Side-chain replacements in a helical minibinder against a DUF3467 protein

The chemical problem at this site is that nonpolar side chains sit among exposed backbone amides and carbonyls, on a short strand and the loops around it. A helical binder has most of its own backbone groups tied up in its helices, so it must meet both kinds of surface largely with side chains. The target is a DUF3467 domain-containing protein from an unclassified member of candidate division Zixibacteria, and the binder has 84 residues in four helices.

Target sequence: MDLKQQQRRINVELGEKESEGIYSNLALISHSPSEFIIDFARVMPGVQKTKVYARIVMTPAHARMLLSALEENIKKFEGQFGPIKIFGKEEKEKGIGFQAQKGE

Starting binder: SPLTLDEMIDIMYEKAKEVGKESGVNKGEVIQLLLIFADFLYPAPDSEVEQLLSEMKTLLEGMGVSEEIAEKVADLYRELVAQR

Predicted complex (target, then binder):
């Protein structure tokens, strides 16, 4: 399925440098009253300094919209490829906690 | 039987939630960090374990986790690595 043909109504250009992408395995999020900051870092064994490779600054409203868009895309991914497994997470945890917390 | 990576991750997932709460640091960020280090530590030769734990503690402290709590996390990892 070609997502470009189905999803995009906005003319978007990607520069040659940006098309190479940045690998990140750690996202650090902070905020002030006027903005959210998402720092994408990369942790590597044997590297003492961890660097932020991309800092994204957005309004609180846009951060909220990003959360929703990411959640929807994850649901689509899981519908196509099965659940994303976070190793070690047990299924029992989800069922048990729900009932015990009803009153709150 | 030896501890598996999945079991190590399960233990550290719960520990990361405790650390986040105790330190006032975002749980999701601590979870990311500790699970990254489970992936590094589990296959690592014994000779590299202390360097990896030192790197982890530095990052935890940079997030706002106290030196005392970061050392307790390292102690737990030492125990788990010995059981792999």
């Amino acid at each position: 399925m070609d997502l470009k043909q189905q999803q995009r109504r906005i003319n978007v250009e990607l520069g040659e440098k940006e098309s190479e992408g940045i690998y990140s395995n750690l996202a650090l999020i902070s905020h002030s009253p006027s903005e959210f900051i998402i720092d994408f870092a990369r942790v590597m064994p044997g590297v003492q300094k961890t660097k932020v490779y991309a800092r994204i600054v957005m309004t609180p409203a846009h951060a909220r919209m990003l959360l929703s868009a990411l959640e929807e895309n994850i649901k689509k991914f899981e519908g196509q490829f099965g659940p994303i497994k976070i190793f070690g997470k047990e299924e029992k945890e989800k069922g048990i906690g729900f009932q015990a917390q009803k009153g709150e | 039987s030896p501890l598996t990576l999945d079991e190590m991750i399960d233990i550290m997932y719960e520990k990361a939630k405790e650390v986040g709460k105790e330190s006032g640091v975002n749980k999701g960020e601590v979870i990311q960090l500790l699970l990254i280090f489970a992936d590094f530590l589990y296959p690592a030769p014994d000779s590299e374990v202390e360097q990896l734990l030192s790197e982890m503690k530095t990052l935890l402290e940079g997030m706002g986790v106290s030196e005392e709590i970061a050392e307790k996390v390292a102690d737990l990892y030492r125990e788990l690595v010995a059981q792999r």

Nothing here has been measured, and every structure and outcome comes from a computational prediction.

At the start, helix 2 supplies most of the interface. Its E29 and Q32 hydrogen bond to the backbone of the target strand N25 to I29, while I36, F37 and F40 gather around V43 in a target loop. Helix 3 meets the same loop through L52, E55 and L59, and D10 on helix 1 touches G88 in a second target loop. Each candidate is built on the current lead and compared with it.

The first candidate carries Q51R on helix 3, where the glutamine has no lasting contact with the target. The replacement is predicted to be neutral and is not kept. The arginine only grazes target P45 and G46, and binder E55 no longer rests against G46, so the longer side chain seems to add little.

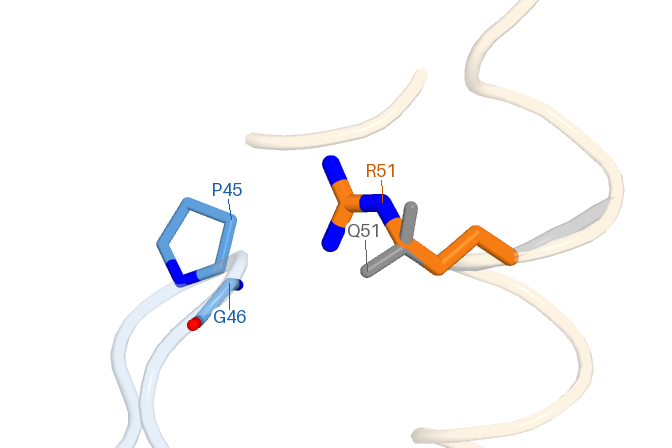
Q51R near target P45 and G46, with the old binder laid onto the new pose, the old side chain in gray, the new one in orange and target residues in blue. The close-ups each come from a single predicted structure, whose polar contacts are dashed; the discussion ignores those that don't recur across predictions.

The next combines E14Y and E29F. E14 on helix 1 has no steady partner, whereas E29 lies against target L28 and hydrogen bonds to the backbone of I29. The pair is disfavored by the calculation, which cannot place the binder with confidence. Phenylalanine has no group to make that hydrogen bond, a plausible cost, although E14Y may share the blame.

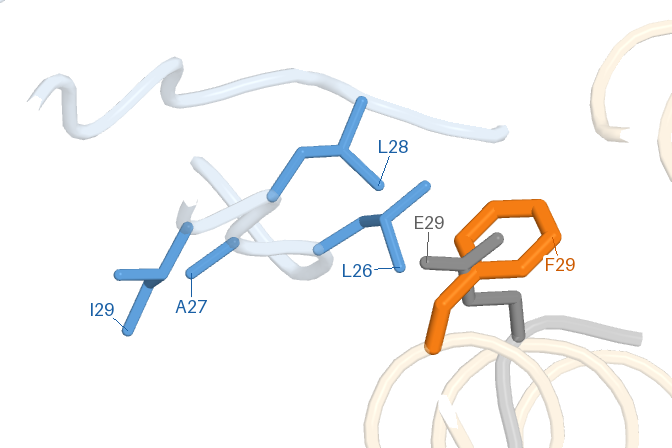
E29F beside target L26, A27, L28 and I29.

E29R, I36F and F37L together alter three contacts of helix 2: E29 with target L28 and I29, I36 with N25 and V43, and F37 with V43. Computed binding goes down, and again no reliable pose emerges. A reversed charge at the strand or a reshaped surface over V43 could each be responsible.

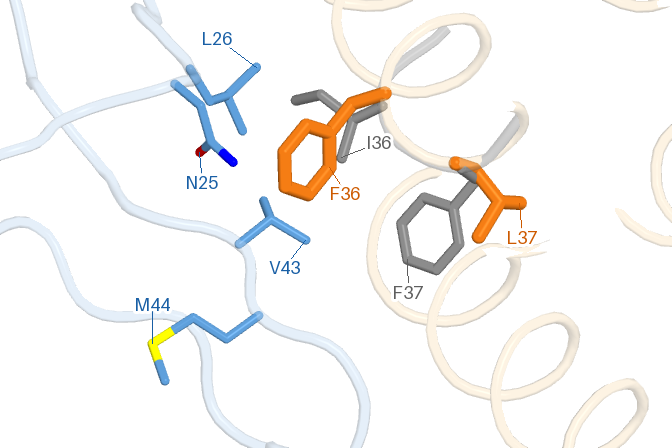
I36F and F37L, with the variant laid onto the earlier pose, near target N25, L26, V43 and M44.

Y13D replaces a helix 1 tyrosine that makes no consistent contact with the target. This candidate is superior by the score and becomes the current lead. The aspartate has no partner either, but the binder settles differently, and its E55 and L59 lose their packing against target G46 and V43, respectively. The contacts do not explain the gain.

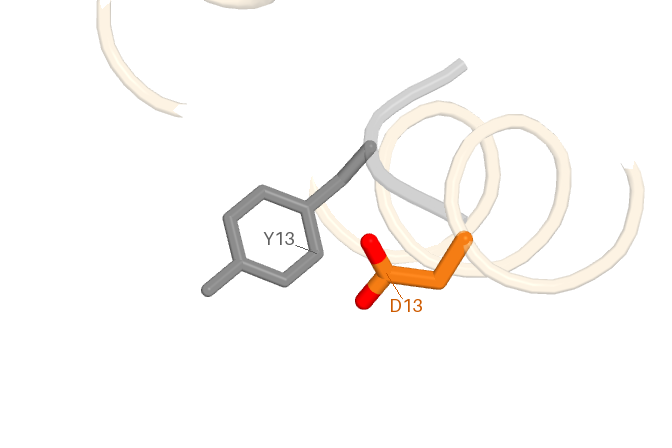
Y13D, with the old binder laid onto the new pose and no target residue close enough to draw.

On this background come I36T and Y42Q, both on helix 2. I36 now touches target N25, L26 and V43, while Y42 is not engaged. The calculation shows no preference, and neither is retained. In an adjusted pose, T36 gives up L26, keeps N25 and V43, and hydrogen bonds to the N25 backbone, while Q42 reaches target F87. The new contacts may simply offset the lost nonpolar one.

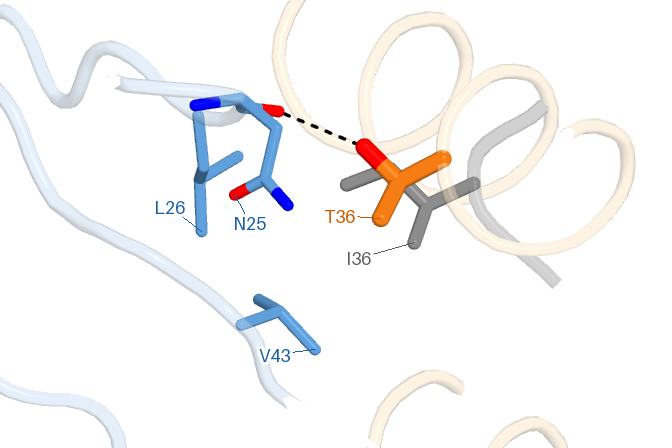
I36T with target N25, L26 and V43.

L3V and A38R change a binder loop leucine with no regular target partner and a helix 2 alanine that touches target F87. Computed binding is essentially unchanged, so the current lead stands. V3 remains uninvolved, and R38 hydrogen bonds to the F87 backbone. As the binder moves, its L33 gains target V43 and its I36 and F37 gain P45, but F40 loses V43, which looks like an even exchange.

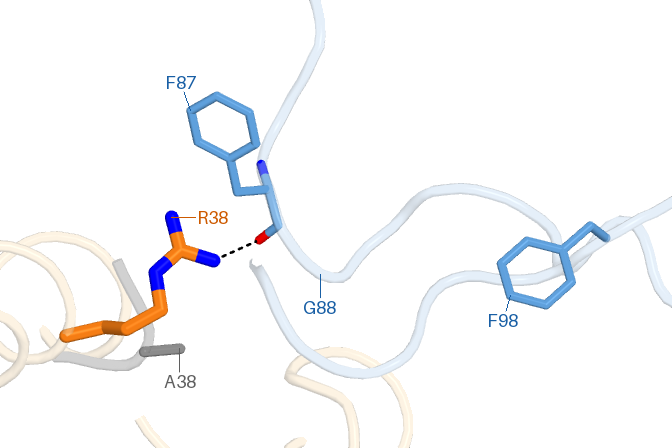
A38R with target F87, G88 and F98.

Another candidate pairs E29N, at the contact with target L28 and the I29 backbone, with Y77F on helix 4, outside the interface. It is inferior by the score, even though asparagine preserves both interactions of the glutamate. The binder repositions, bringing its I9 to target F87 and its L59 to V43 and T50, while L35 leaves target I86 and E55 loses its hydrogen bond to G46. Perhaps the shorter side chain reaches the strand at a cost elsewhere, but neither replacement is tested alone.

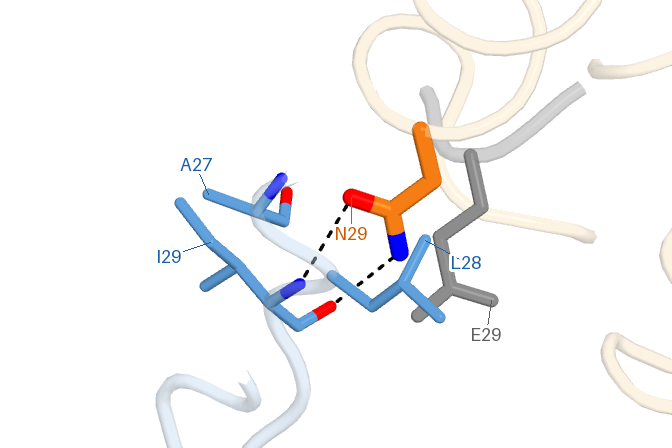
E29N beside target A27, L28 and I29.

F40L replaces the helix 2 ring that spans target V43, M44 and P45. It is predicted to be deleterious. The pose changes somewhat, and leucine holds on to P45 alone. It is nonpolar like phenylalanine, but probably lacks the broad, flat face needed to cover this stretch of loop.

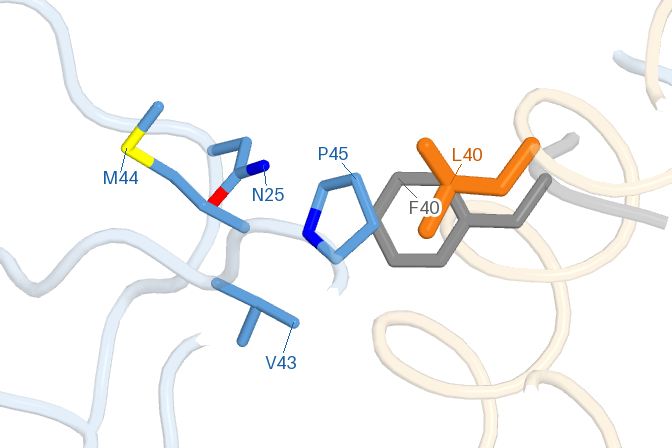
F40L with target N25, V43, M44 and P45.

L5Q puts an amide on helix 1 where leucine rests against target I86. Computed binding falls. The glutamine finds no stable partner, and binder L35 also comes away from I86 as the pose adjusts, although D13 picks up target F87. The two leucines likely form a small hydrophobic patch in this pose, which a polar residue disrupts.

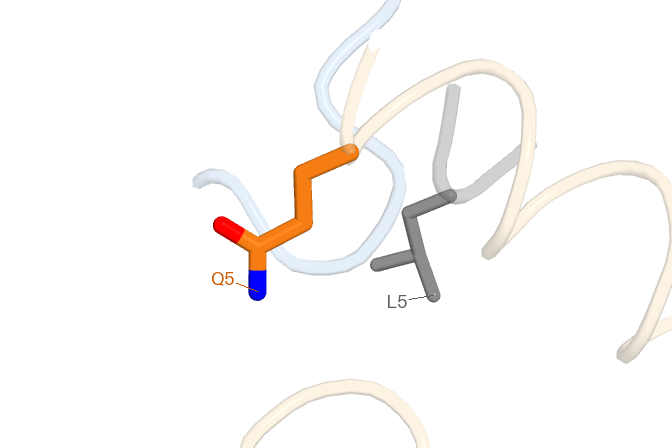
L5Q, with the old binder laid onto the new pose and no target residue within drawing range.

E29H changes only the glutamate that meets target L28 and the I29 backbone. It is favored by the calculation and joins D13 in the current lead. Histidine keeps the hydrogen bond and lies against both L28 and I29, and a shift of the binder returns its L59 to target V43. The imidazole seems to suit this strand because it offers a polar nitrogen to the backbone and a flat surface to the aliphatic residues.

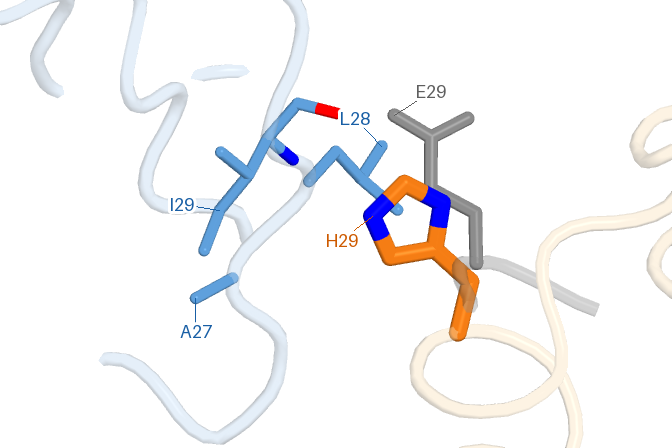
E29H beside target A27, L28 and I29.

D13Y and I36V come next. The aspartate has no persistent contact, and the isoleucine touches target N25, L26 and V43. The combination is inferior by the score. The binder adopts a different pose, with Y13 against target F87 and V36 reaching N25 and V43 but not L26. The loss could stem from either replacement or from the rearrangement they bring together.

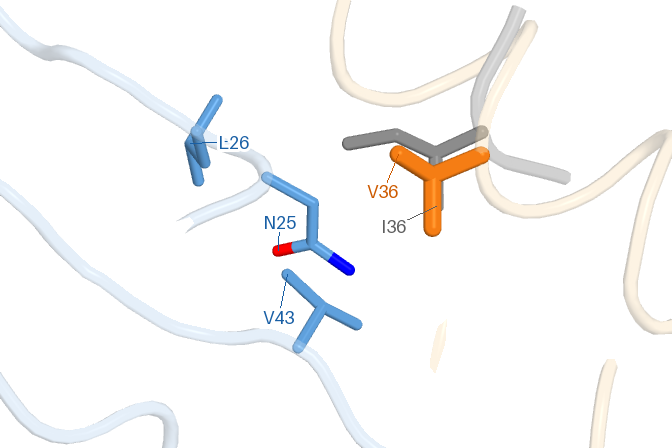
I36V with target N25, L26 and V43.

I36V is then combined with I9K and L59N. In the current lead, I9 on helix 1 is unengaged, I36 touches target N25, L26 and V43, and L59 on helix 3 touches V43. Computed binding goes up, and all three are carried forward. The binder docks differently, with N59 hydrogen bonding to target T50, K9 brushing I86 and F87, and V36 keeping N25 and V43. Since valine also appears in the preceding candidate, the gain plausibly depends on its companions or on the new pose, though no single replacement can be credited.

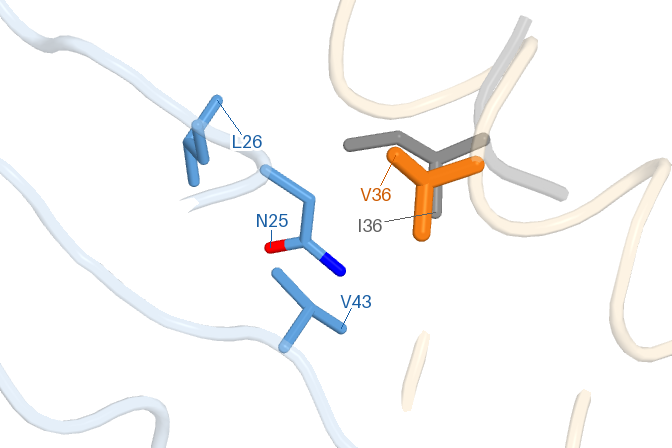
I36V, shown against target N25, L26 and V43.

L35W enlarges a helix 2 residue that now leans on target F87. The calculation disfavors it. Tryptophan spreads across target K85, I86 and F87, while binder T58 loses its contact with Q48 in the other target loop. The wider footprint brings no benefit, possibly because the bulky indole disturbs how the binder sits between the two loops.

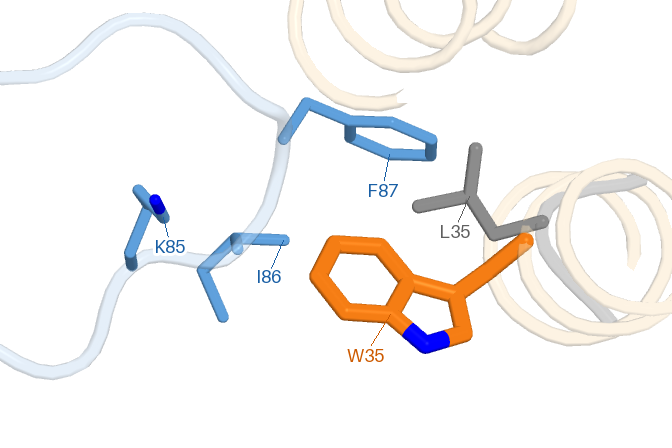
L35W with target K85, I86 and F87.

D10H replaces a helix 1 aspartate that contacts target F87, G88 and K89 and hydrogen bonds to the backbone of the latter two. The predicted effect is neutral, and D10 stays. Histidine retains only F87, and binder T58 again parts from target Q48. Those backbone hydrogen bonds may be worth little on balance, as often happens on a mobile loop where water competes for them.

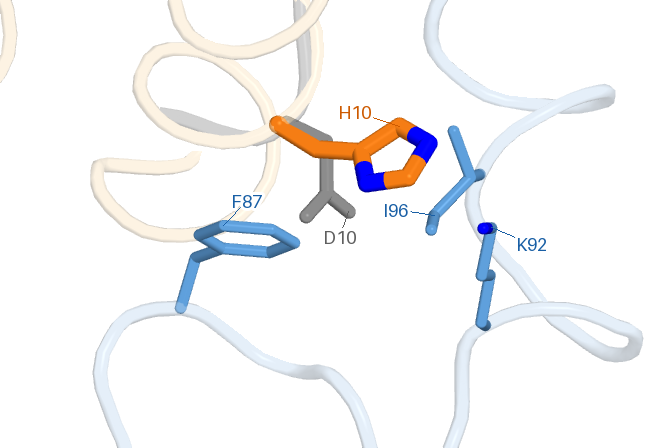
D10H, with the old binder laid onto the new pose, near target F87, K92 and I96.

F40M exchanges the ring over target V43, M44 and P45 for a flexible thioether chain. Computed binding goes down. Like leucine, methionine keeps only P45, which suggests that length and hydrophobicity cannot stand in for the shape of the ring.

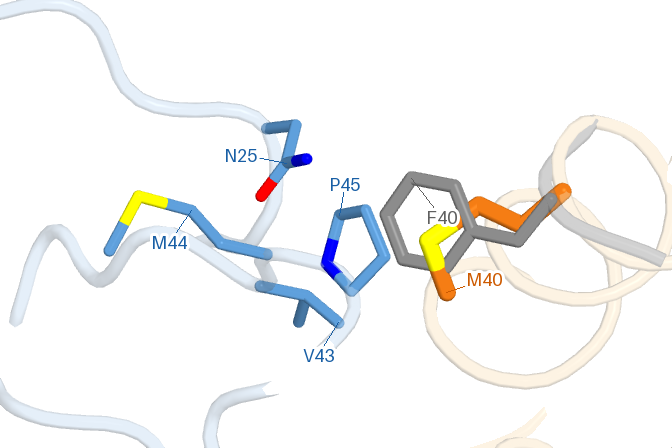
F40M with target N25, V43, M44 and P45.

Q32I alters the helix 2 glutamine that lies along target L26 and hydrogen bonds to the backbone of A27. It is predicted to be strongly deleterious. Isoleucine still touches L26 but cannot make the hydrogen bond. The likely penalty is a backbone group that is shielded from water and left without a partner.

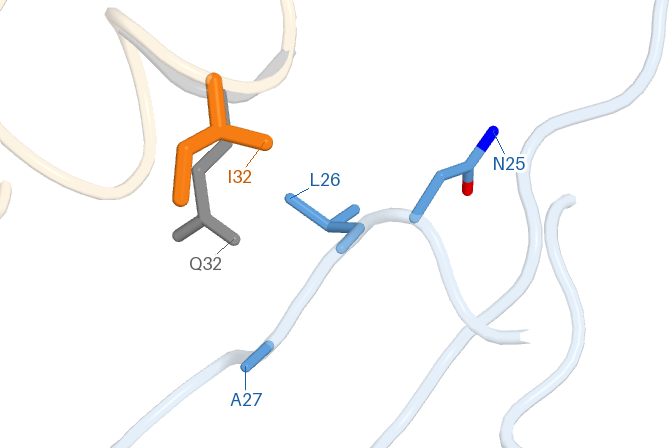
Q32I beside target N25, L26 and A27.

F40W puts a larger aromatic in place of the phenylalanine covering target V43, M44 and P45. This candidate is far inferior by the score. Tryptophan touches the same residues, and binder L33 even gains V43, so the contacts alone do not account for the drop. Taken with leucine and methionine, the result suggests a space closely matched to a phenyl ring.

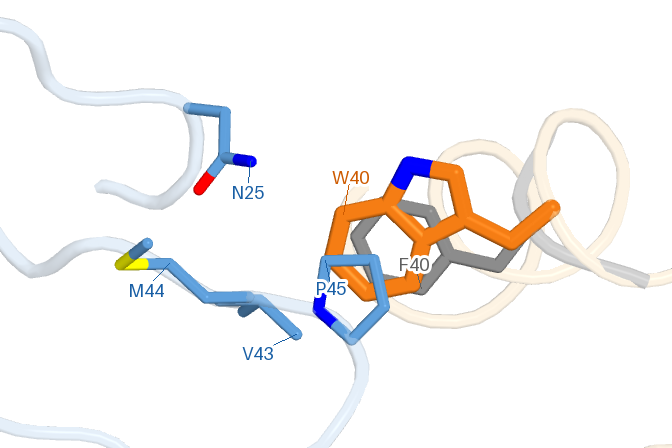
F40W with target N25, V43, M44 and P45.

H29T shortens the side chain that covers target L28 and I29 and bonds to the I29 backbone. It is disfavored by the calculation. Threonine merely skims L26, A27 and L28, apparently too short to make that bond. In the shifted pose binder L33 finds target L26, but hydrogen bonds are lost from binder D10 to target G88 and from binder Q51 and S54 to target Q48. Position 29 may therefore help to orient the whole binder.

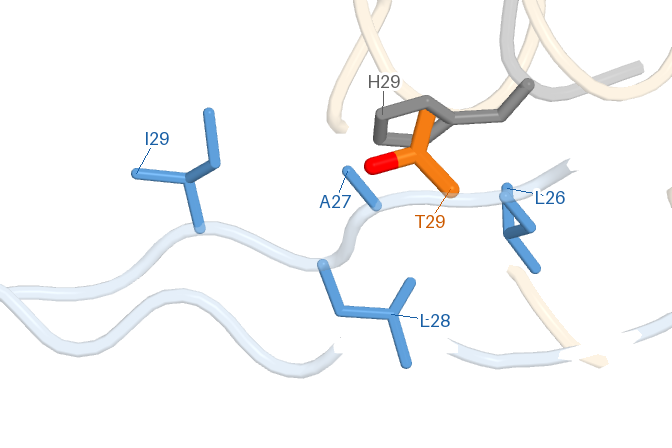
H29T beside target L26, A27, L28 and I29.

D13Y is now paired with Y77F. In the current lead D13 touches target F87, and Y77 remains outside the interface. The pair is predicted to be beneficial, and both are kept. Y13 lies across target F87 and G88, while F77 has no target partner. A ring against phenylalanine and the open backbone of glycine is a reasonable source of the gain, but an effect of F77 within the binder cannot be excluded. Each replacement appears earlier in a disfavored candidate, and removing Y13 is favored in the starting design, so their value seems to depend on the surrounding sequence and pose.

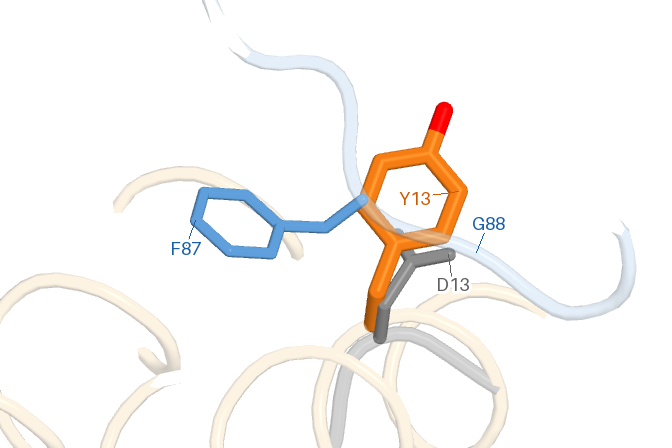
D13Y with target F87 and G88.

That candidate is the best of the series, far superior to the start by the score and with a confidently predicted interface. It differs from the start by I9K, E29H, I36V, L59N and Y77F, with position 13 back to tyrosine.

Final binder: SPLTLDEMKDIMYEKAKEVGKESGVNKGHVIQLLLVFADFLYPAPDSEVEQLLSEMKTNLEGMGVSEEIAEKVADLFRELVAQR

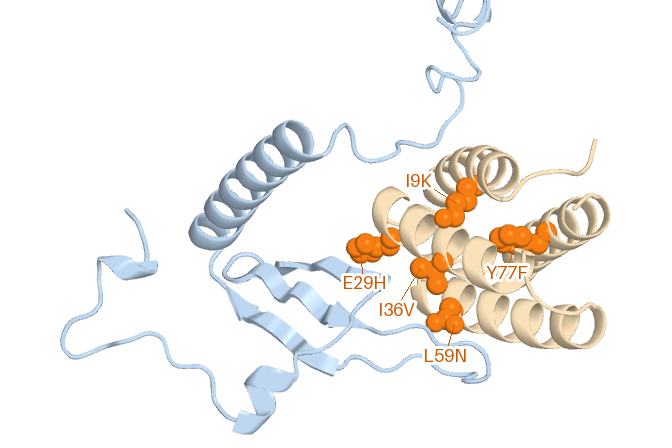
The whole final complex, with the target in pale blue, the binder in pale orange and the side chains that differ from the start as orange spheres.

The predictions favor a binder whose helix 2 meets the target strand with side chains that can both cover it and hydrogen bond to its backbone: glutamine at 32 for target L26 and A27, and histidine at 29 for L28 and I29. Further along, they favor a nonpolar surface, with binder V36 and F37 around target V43 and phenylalanine at 40 across V43, M44 and P45. Position 36 appears more forgiving, as isoleucine, valine and threonine each serve in some background.

On the flanks, the preferred model has a largely polar helix 3, with Q51, S54 and T58 hydrogen bonding to target Q48, E55 to the G46 backbone and N59 to T50, while L52 and M63 cover target P45 and L26. Helix 1 follows the other target loop, placing K9 and Y13 on F87, D6 in a salt bridge with K85, and D10 and E14 at the backbone of G88 and K89. These contacts are less well tested individually, and positions 10 and 51 each tolerate a replacement.

The calculations argue against an aliphatic residue at 32, a short side chain at 29, and leucine, methionine or tryptophan at 40. They also disfavor tryptophan at 35 and, where binder L5 meets target I86, a polar residue at 5. Touching more of the target does not reliably raise predicted binding, which seems to depend most on satisfying the strand backbone and fitting the loop beside it.